# Substitutions in a minibinder against a glutamyl-tRNA synthetase

This site on glutamyl-tRNA synthetase from Microbotryomycetes posed a mixed chemical problem: leucines and aromatic rings lay among lysines and arginines, so a binder had to cover greasy surface while accommodating positive charge.

Target sequence: MSNNPADDYPSTAAFTPTSRFLVALSSFRAMHLRDPSSPTTAADEPAPAPAPGASTPSLRYHSTLELYARKLSALSTVDALRRGPGEALLLAAASQHVRRWERPRKDYAEGLSGYKMWRTALNKFHADIAHDVMRQAGYVEDDEGDAELFGRVRDLLLKKTLQRAPLPEREDELKDPEAHLFEDAVCCTFLHLEFTQFASSFAGDRDKLVRLVAKTWAKMGPLGRGVAVQELVGKLGDEERQVVLDAVKGAGAAAA

Starting binder, 63 residues: SNKELLQELLDVYELDPDAGEEAKEIKKVVDKVSNEEDFIKALKKLGFKNKEEAEKFLKEEEE

This is the structural model for those sequences.
Amino acid sequence: MSNNPADDYPSTAAFTPTSRFLVALSSFRAMHLRDPSSPTTAADEPAPAPAPGASTPSLRYHSTLELYARKLSALSTVDALRRGPGEALLLAAASQHVRRWERPRKDYAEGLSGYKMWRTALNKFHADIAHDVMRQAGYVEDDEGDAELFGRVRDLLLKKTLQRAPLPEREDELKDPEAHLFEDAVCCTFLHLEFTQFASSFAGDRDKLVRLVAKTWAKMGPLGRGVAVQELVGKLGDEERQVVLDAVKGAGAAAA
Amino acid sequence: SNKELLQELLDVYELDPDAGEEAKEIKKVVDKVSNEEDFIKALKKLGFKNKEEAEKFLKEEEE
């Protein structure tokens, strides 16, 4: 006997959402719907209950990230991940950029040191919100199992356990396959939602675009690379696809 | 080379879509670099006192 939600997504067959998990997700969703980039909701107003089908850039980003976290889990060659996605992974996916607009770049010093301070502050801000939402939803910091879960969500959001490139070709040789799966999901989300617009901003400098894509590819693990090639690259326009192929070829040569 | 260092530093900005306007402004300065005086000016615009500080930044960026 198997529950077959596989038609909907290779999801949750091994993970059954709890009441507190659903409360946490609802809280993150409500925050995403307050994204001021939405044409229907201003950040300075009390947020009404969203209309059915309402979306904002933040909600679309996190919904897509959840989709790829689930997809990559189902395709993982690591048994524990394939039985997932795990609760920490889904909580991290729901919160990775939560309330990002509240820490705008302009509030930080110009230059790369200010940029780095901004990025560090953002990662901490997202992680602190995720922690707070989990606590309010009923996760218990002093409980040994929940303490591990709090720590895991924070580690994923702060990218604490990622290895440097070059990465091994097998998932089971990664020190932390789940963290790399999450990073791959972030990369796939970018490729899905934002790459075409990103690439257009470099229209006059193809070599630069190839270089940047190669850097991103070098940080991806084998799982994300597989999904990108099999499902995402072919949907790009011809020139963008060729840029990615050139970058992949260059990244392989640089790794030698 | 000094130009390669500046390109590596600019890559940090350009990989982040949320830094796009700042990246465009910095790129203008980096693209004009043709001598050591231009290089020093570009480093200061990027927020570094000298080449060694910038190189340290890139090492930390690589984890």
């Amino acid at each position: 006997m198997s529950n077959n939600p596989a038609d909907d997504y290779p999801s949750t067959a091994a993970f059954t959402p709890t009441s507190r998990f659903l409360v946490a997700l609802s809280s993150f969703r409500a925050m995403h719907l307050r994204d001021p980039s939405s044409p229907t909701t201003a950040a300075d107003e009390p947020a009404p209950a969203p209309a059915p089908g309402a979306s904002t850039p933040s909600l679309r980003y996190h919904s897509t990230l959840e989709l790829y976290a689930r997809k990559l889990s189902a395709l993982s060659t690591v048994d524990a991940l394939r039985r997932g996605p795990g609760e920490a992974l889904l909580l991290a996916a729901a919160s990775q950029h939560v309330r990002r607009w509240e820490r705008p770049r302009k509030d930080y010093a110009e230059g790369l040191s200010g940029y780095k301070m901004w990025r560090t502050a953002l990662n901490k801000f997202h992680a602190d919100i995720a922690h707070d939402v989990m606590r309010q939803a009923g996760y218990v910091e002093d409980d040994e199992g929940d303490a591990e879960l709090f720590g895991r969500v924070r580690d994923l959001l702060l990218k604490k356990t990622l290895q440097r490139a070059p990465l091994p070709e097998r998932e089971d040789e990664l020190k932390d396959p789940e963290a790399h799966l999450f990073e791959d999901a972030v990369c796939c989300t970018f490729l899905h939602l934002e790459f075409t617009q990103f690439a257009s901003s470099f229209a006059g400098d193809r070599d630069k675009l190839v270089r940047l894509v190669a850097k991103t590819w070098a940080k991806m693990g084998p799982l994300g690379r597989g999904v990108a090639v099999q499902e995402l690259v072919g949907k790009l326009g011809d020139e963008e696809r060729q840029v990615v192929l050139d970058a992949v070829k260059g990244a392989g040569a640089a790794a030698a | 080379s000094n130009k390669e260092l500046l390109q590596e530093l600019l890559d940090v900005y350009e990989l982040d879509p949320d830094a796009g306007e700042e990246a465009k402004e910095i790129k203008k300065v980096v693209d004009k670099v043709s001598n050591e005086e231009d290089f020093i000016k570009a480093l200061k615009k990027l927020g570094f006192k000298n080449k060694e500080e910038a190189e340290k930044f890139l090492k930390e960026e690589e984890e």

Nothing was measured in a laboratory; structures and outcomes alike were computed predictions. Each trial altered the working design, the best binder up to that point, and was compared with it.

## Trial 1: p.Val12Leu

With p.Val12Leu, the modelled interface deteriorated. Val12, in the binder's first helix, had rested against target Leu112 and Tyr115, whereas leucine only grazed them. Valine's compact, branched shape probably fitted better, so the starting design was kept.

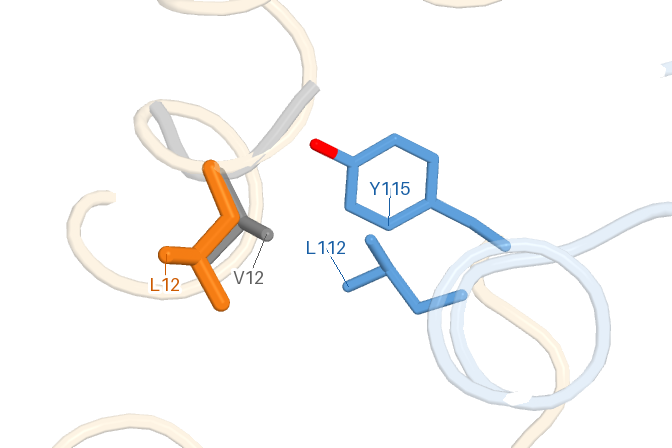
Binder p.Val12Leu beside target Leu112 and Tyr115, with the old side chain gray, the new one orange and target residues blue. Only one of the repeated predictions is pictured each time, with dashes for its possible hydrogen bonds; only those that persist from model to model count as bonds in the text.

## Trial 2: p.Asp11Glu and p.Leu46Phe

Together, p.Asp11Glu and p.Leu46Phe improved the modelled interface, and both were carried forward. In helix 1, Glu11 kept aspartate's salt bridges to target Arg211 and Lys215 but dropped the one to Lys208. In helix 3, Phe46 preserved leucine's packing and backbone hydrogen bond with target Leu112. A longer acid or broader hydrophobic face may have fitted better, but the contacts did not explain the gain.

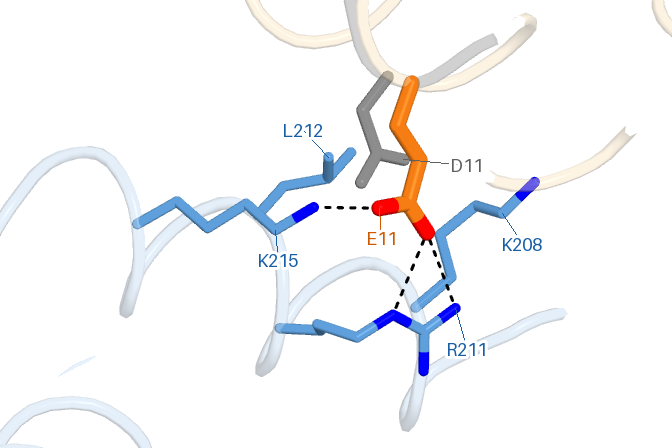
Binder p.Asp11Glu with target Lys208, Arg211, Leu212 and Lys215.

## Trial 3: p.Phe46Tyr and p.Phe48Trp

The modelled interface deteriorated sharply with p.Phe46Tyr and p.Phe48Trp. Tyr46 retained the backbone bond to target Leu112 but stopped packing against it, as did binder Val12. Trp48, in a loop, still touched that leucine. The larger rings may have crowded this cluster, though neither could be singled out.

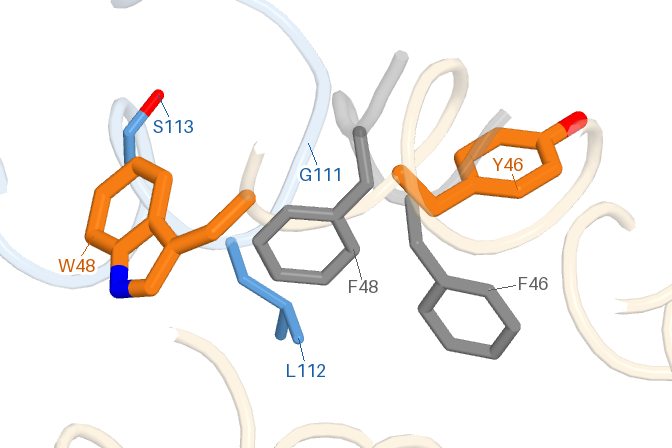
Binder p.Phe46Tyr and p.Phe48Trp with target Gly111, Leu112 and Ser113.

## Trial 4: p.Ser34Thr and p.Phe46Met

Combining p.Ser34Thr with p.Phe46Met left the modelled interface essentially unchanged, and neither was adopted. Loop position 34 had no lasting target contact in either form. Met46 kept the backbone bond to target Leu112 without the packing, suggesting that this side-chain contact was dispensable. A salt bridge regained between binder Glu8 and target Lys215 may have offset losses.

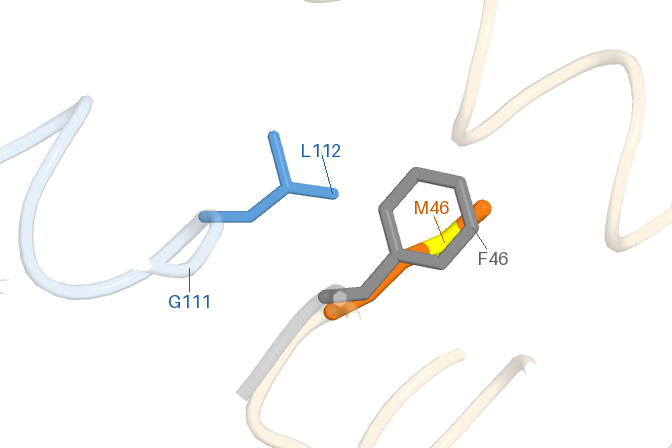
Binder p.Phe46Met with target Gly111 and Leu112.

## Trial 5: p.Leu15Lys and p.Glu21Asp

The modelled interface improved with p.Leu15Lys and p.Glu21Asp, and both entered the working design. Leu15, at the end of helix 1, had lain against target Leu212 and Lys215; lysine merely brushed Phe198 and Leu212. Position 21, in helix 2, made no steady target contact before or after. The contacts offered no explanation for the gain.

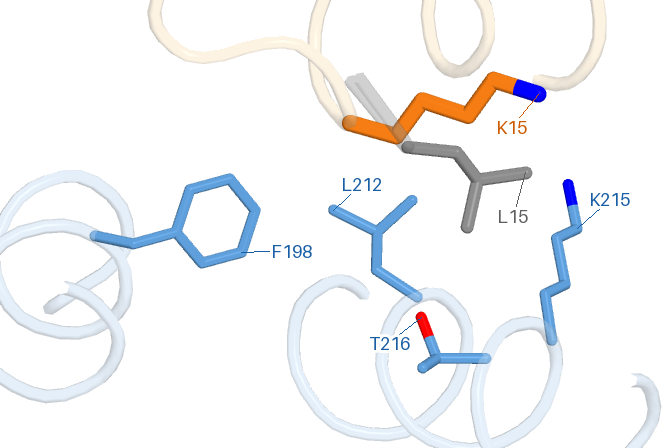
Binder p.Leu15Lys with target Phe198, Leu212, Lys215 and Thr216.

## Trial 6: p.Pro17Tyr and p.Glu61Tyr

Introducing p.Pro17Tyr and p.Glu61Tyr made the modelled interface deteriorate severely. Loop residue Pro17 had touched target Phe198, and tyrosine also reached Phe190 and Glu194. In helix 4, Tyr61 replaced a salt bridge to target Lys116 with packing. Losing proline's rigidity, the charge pair or both may have outweighed the extra contact.

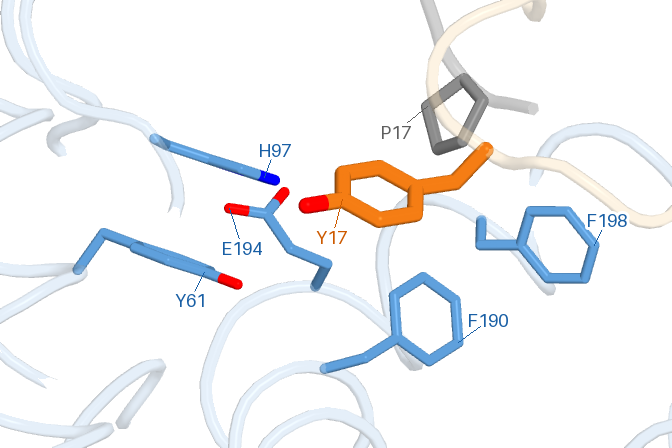
Binder p.Pro17Tyr with target Tyr61, His97, Phe190, Glu194 and Phe198.

## Trial 7: p.Leu9Phe and p.Glu63Gln

The pair p.Leu9Phe and p.Glu63Gln caused the modelled interface to deteriorate. Phe9, in helix 1, met target Leu112 as leucine had. Terminal Glu63 had packed against target Arg164 and formed a backbone hydrogen bond with it, but glutamine scarcely reached it. Removing the side-chain charge may have loosened the tail, although the bulkier Phe9 could also have contributed.

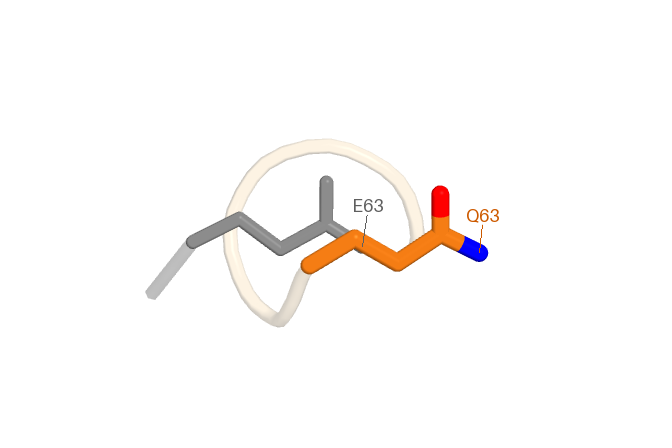
Binder p.Glu63Gln, with the old binder laid onto the new pose and no target residue near enough to draw.

## Trial 8: p.Glu11Asp and p.Tyr13Phe

Under p.Glu11Asp and p.Tyr13Phe, the modelled interface deteriorated. Asp11 recovered its salt bridge to target Lys208. Phe13, in helix 1, still lay against target Leu112 and Tyr115 but lost tyrosine's hydrogen bonds to the backbone of Gly111 and Leu112. The missing hydroxyl was a plausible cause, inseparable here from the shortened acid.

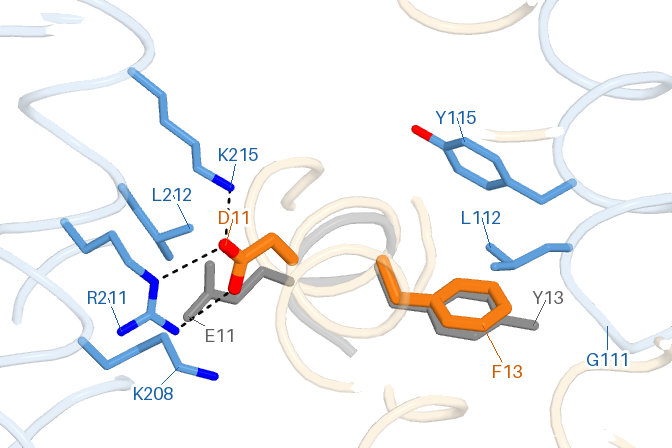
Binder p.Glu11Asp and p.Tyr13Phe with target Gly111, Leu112, Tyr115, Lys208, Arg211, Leu212 and Lys215.

## Trial 9: p.Tyr13Arg and p.Phe46Tyr

A large deterioration of the modelled interface followed p.Tyr13Arg and p.Phe46Tyr. Both original residues had packed and hydrogen-bonded at target Leu112, but the variant could not be placed reliably, leaving its contacts unknown. Arginine may have been ill suited to a hydrophobic patch bordered by positive charges; Tyr46 also remained suspect.

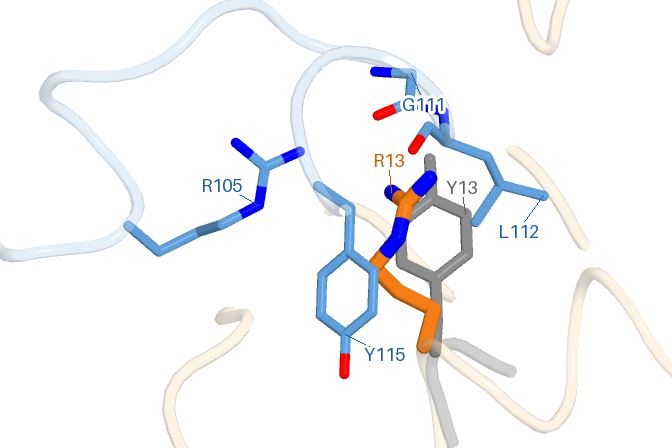
Binder p.Tyr13Arg with target Arg105, Gly111, Leu112 and Tyr115.

## Trial 10: p.Phe48Tyr

On its own, p.Phe48Tyr made no appreciable difference to the modelled interface. Either ring leaned on target Leu112, so this loop position apparently had room for a hydroxyl. The working design kept phenylalanine.

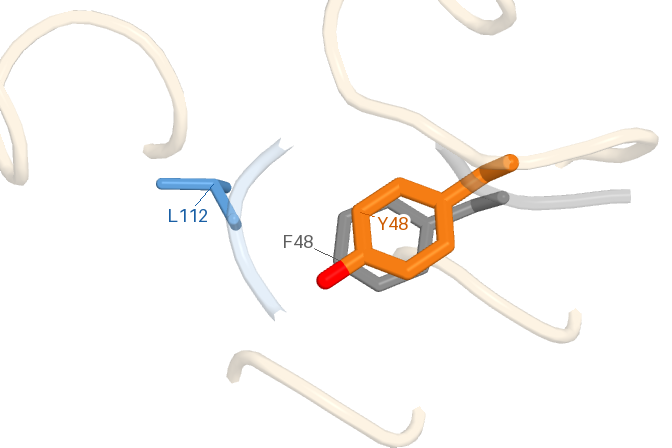
Binder p.Phe48Tyr with target Leu112.

## Trial 11: p.Glu22Trp

The modelled interface deteriorated markedly with p.Glu22Trp. Glu22, in helix 2, had formed a salt bridge with target Arg105; tryptophan lay against Glu110 and Gly111 instead. Binder Glu61 also lost its bridge to target Lys116. The new packing seemed a poor exchange for charge pairing.

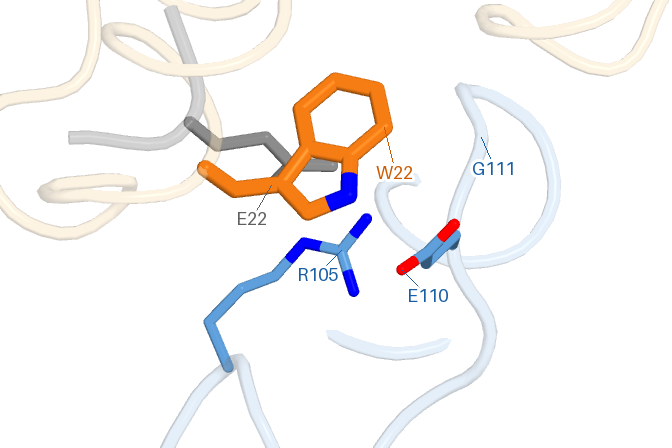
Binder p.Glu22Trp with target Arg105, Glu110 and Gly111.

## Trial 12: p.Glu14Phe

After p.Glu14Phe, the modelled interface deteriorated. Glu14, in helix 1, had combined packing against target Phe202 and Lys208 with a salt bridge to that lysine. Phenylalanine touched target Phe198, Phe202 and Leu212 but could not pair with the charge, and binder Tyr13 and Asp16 each lost hydrogen bonding. Even beside aromatic rings, an acid appeared the better fit.

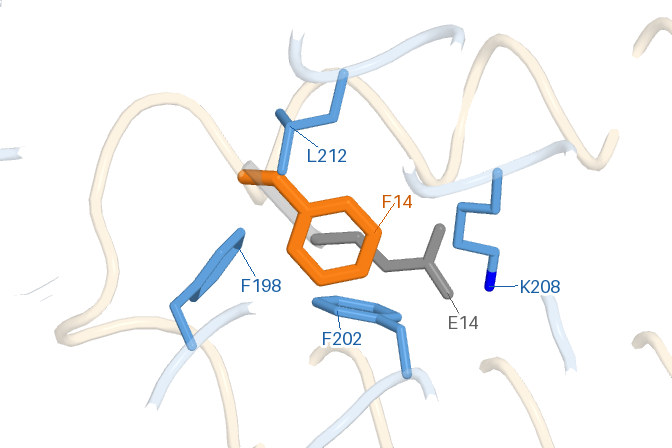
Binder p.Glu14Phe with target Phe198, Phe202, Lys208 and Leu212.

## Trial 13: p.Lys15Asp and p.Glu61Leu

With p.Lys15Asp and p.Glu61Leu, the modelled interface deteriorated greatly, and no trustworthy pose emerged. Lys15 had made only glancing contact, whereas Glu61 had paired with target Lys116. Leucine could not form that bridge, and aspartate might have destabilized an already acidic stretch of the binder, but neither explanation was isolated.

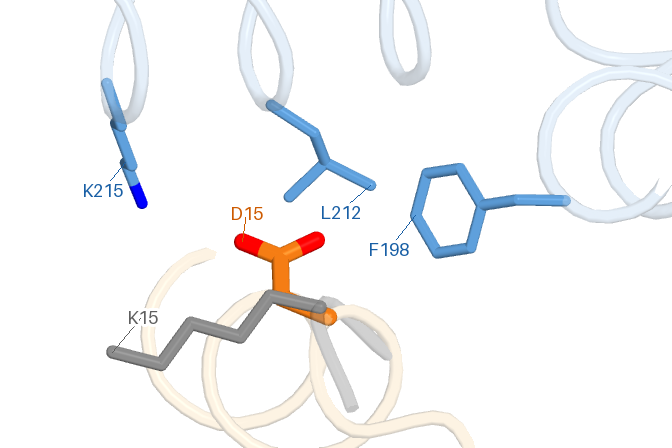
Binder p.Lys15Asp, with the variant laid onto the earlier design's pose, beside target Phe198, Leu212 and Lys215.

## Trial 14: p.Glu14Gly

The single substitution p.Glu14Gly made the modelled interface deteriorate steeply. Glycine gave up both the salt bridge to target Lys208 and the packing against Phe202. The binder shifted, and its Tyr13 lost the hydrogen bonds to the target backbone. Phenylalanine had done less harm here, suggesting that bulk or helix stability mattered alongside charge.

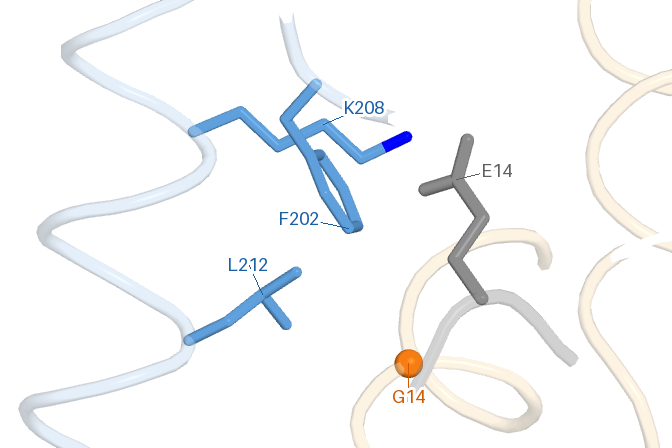
Binder p.Glu14Gly with target Phe202, Lys208 and Leu212.

## Trial 15: p.Lys15Gly and p.Lys51Val

The modelled interface deteriorated when p.Lys15Gly accompanied p.Lys51Val. Gly15 only skimmed target Leu212, position 51 in helix 4 still had no steady target contact, and binder Gln7 lost its hydrogen bond to target Lys208. Glycine and valine both favor helices less than lysine does, so the cost may have been structural.

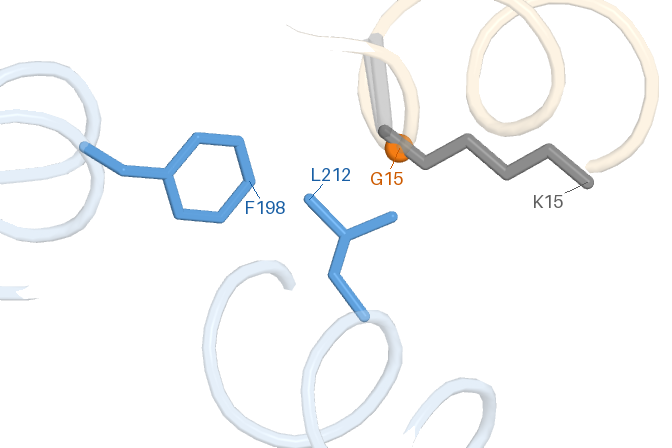
Binder p.Lys15Gly with target Phe198 and Leu212.

## Trial 16: p.Glu11Asp and p.Lys15Tyr

Pairing p.Glu11Asp with p.Lys15Tyr led the modelled interface to deteriorate. Asp11 kept the bridges to target Arg211 and Lys215, and Tyr15 added packing and hydrogen bonds with target Thr216 and Lys219. Binder Glu61, however, lost its bridge to target Lys116. The added contacts brought no net benefit, and the cause remained unclear.

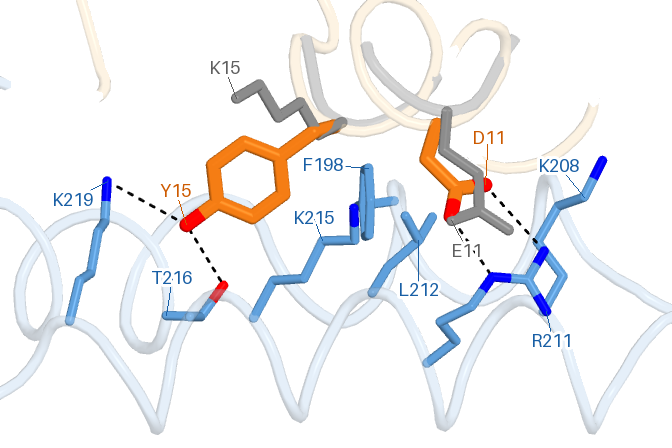
Binder p.Glu11Asp and p.Lys15Tyr with target Phe198, Lys208, Arg211, Leu212, Lys215, Thr216 and Lys219.

## Trial 17: p.Gly20Gln

With p.Gly20Gln, the modelled interface improved, and the substitution was kept. Gly20, in helix 2, had made no lasting target contact, whereas glutamine settled against target Phe198. It probably covered unused aromatic surface and may also have steadied the helix.

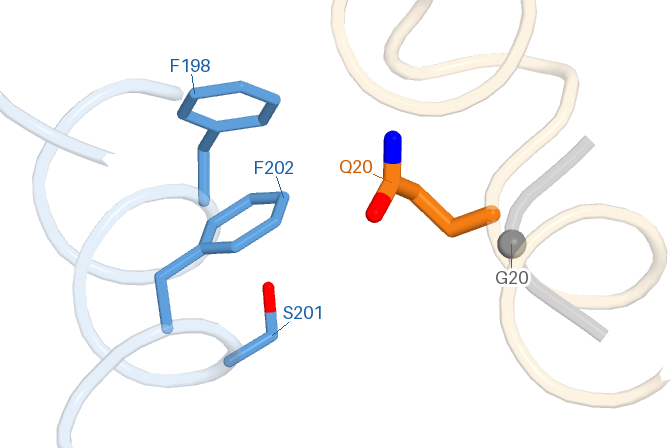
Binder p.Gly20Gln with target Phe198, Ser201 and Phe202.

## The resulting design

The best design carried p.Asp11Glu, p.Leu15Lys, p.Gly20Gln, p.Glu21Asp and p.Leu46Phe. Its modelled interface was confidently predicted and greatly improved over the start.

Final binder: SNKELLQELLEVYEKDPDAQDEAKEIKKVVDKVSNEEDFIKALKKFGFKNKEEAEKFLKEEEE

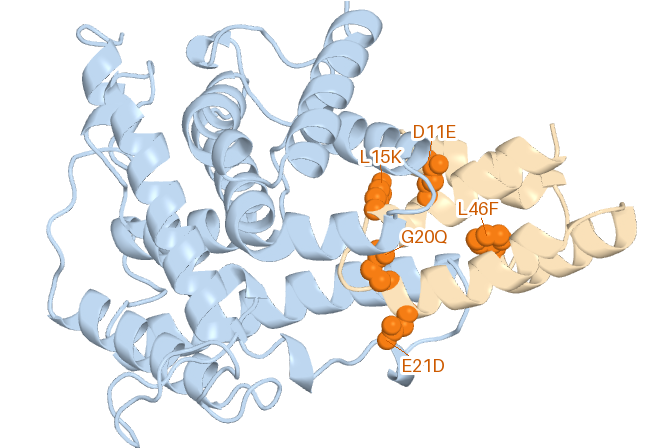
The whole final complex, with the target pale blue, the binder pale orange and side chains that differ from the start as orange spheres.

## What this target wants from a binder

The predictions favored a snug hydrophobic cluster around target Leu112, built from binder Leu9, Val12, Tyr13, Phe46, Phe48 and Phe57. Position 12 preferred valine to leucine, and position 48 accepted phenylalanine or tyrosine. Position 13 appeared to need a ring with a hydroxyl to reach the target backbone, although it was only changed in pairs.

Around that cluster, the predictions favored acids facing the target's positive charges, most clearly binder Glu14 at Lys208 and Glu22 at Arg105. Evidence for binder Glu11 at Arg211 and Lys215, and Glu61 at Lys116, came from paired substitutions. Binder Asp16 and Asp18 also met target arginines but went untested. Glutamine at binder position 20 was favored over glycine beside target Phe198, and lysine at 15 fared best despite little contact.

The predictions argued against trading salt-bridging acids for hydrophobic residues, placing glycine in helix 1, or using tyrosine at position 46, which appeared only in two strongly disfavored pairs. Extra contacts alone did not reliably improve the modelled interface.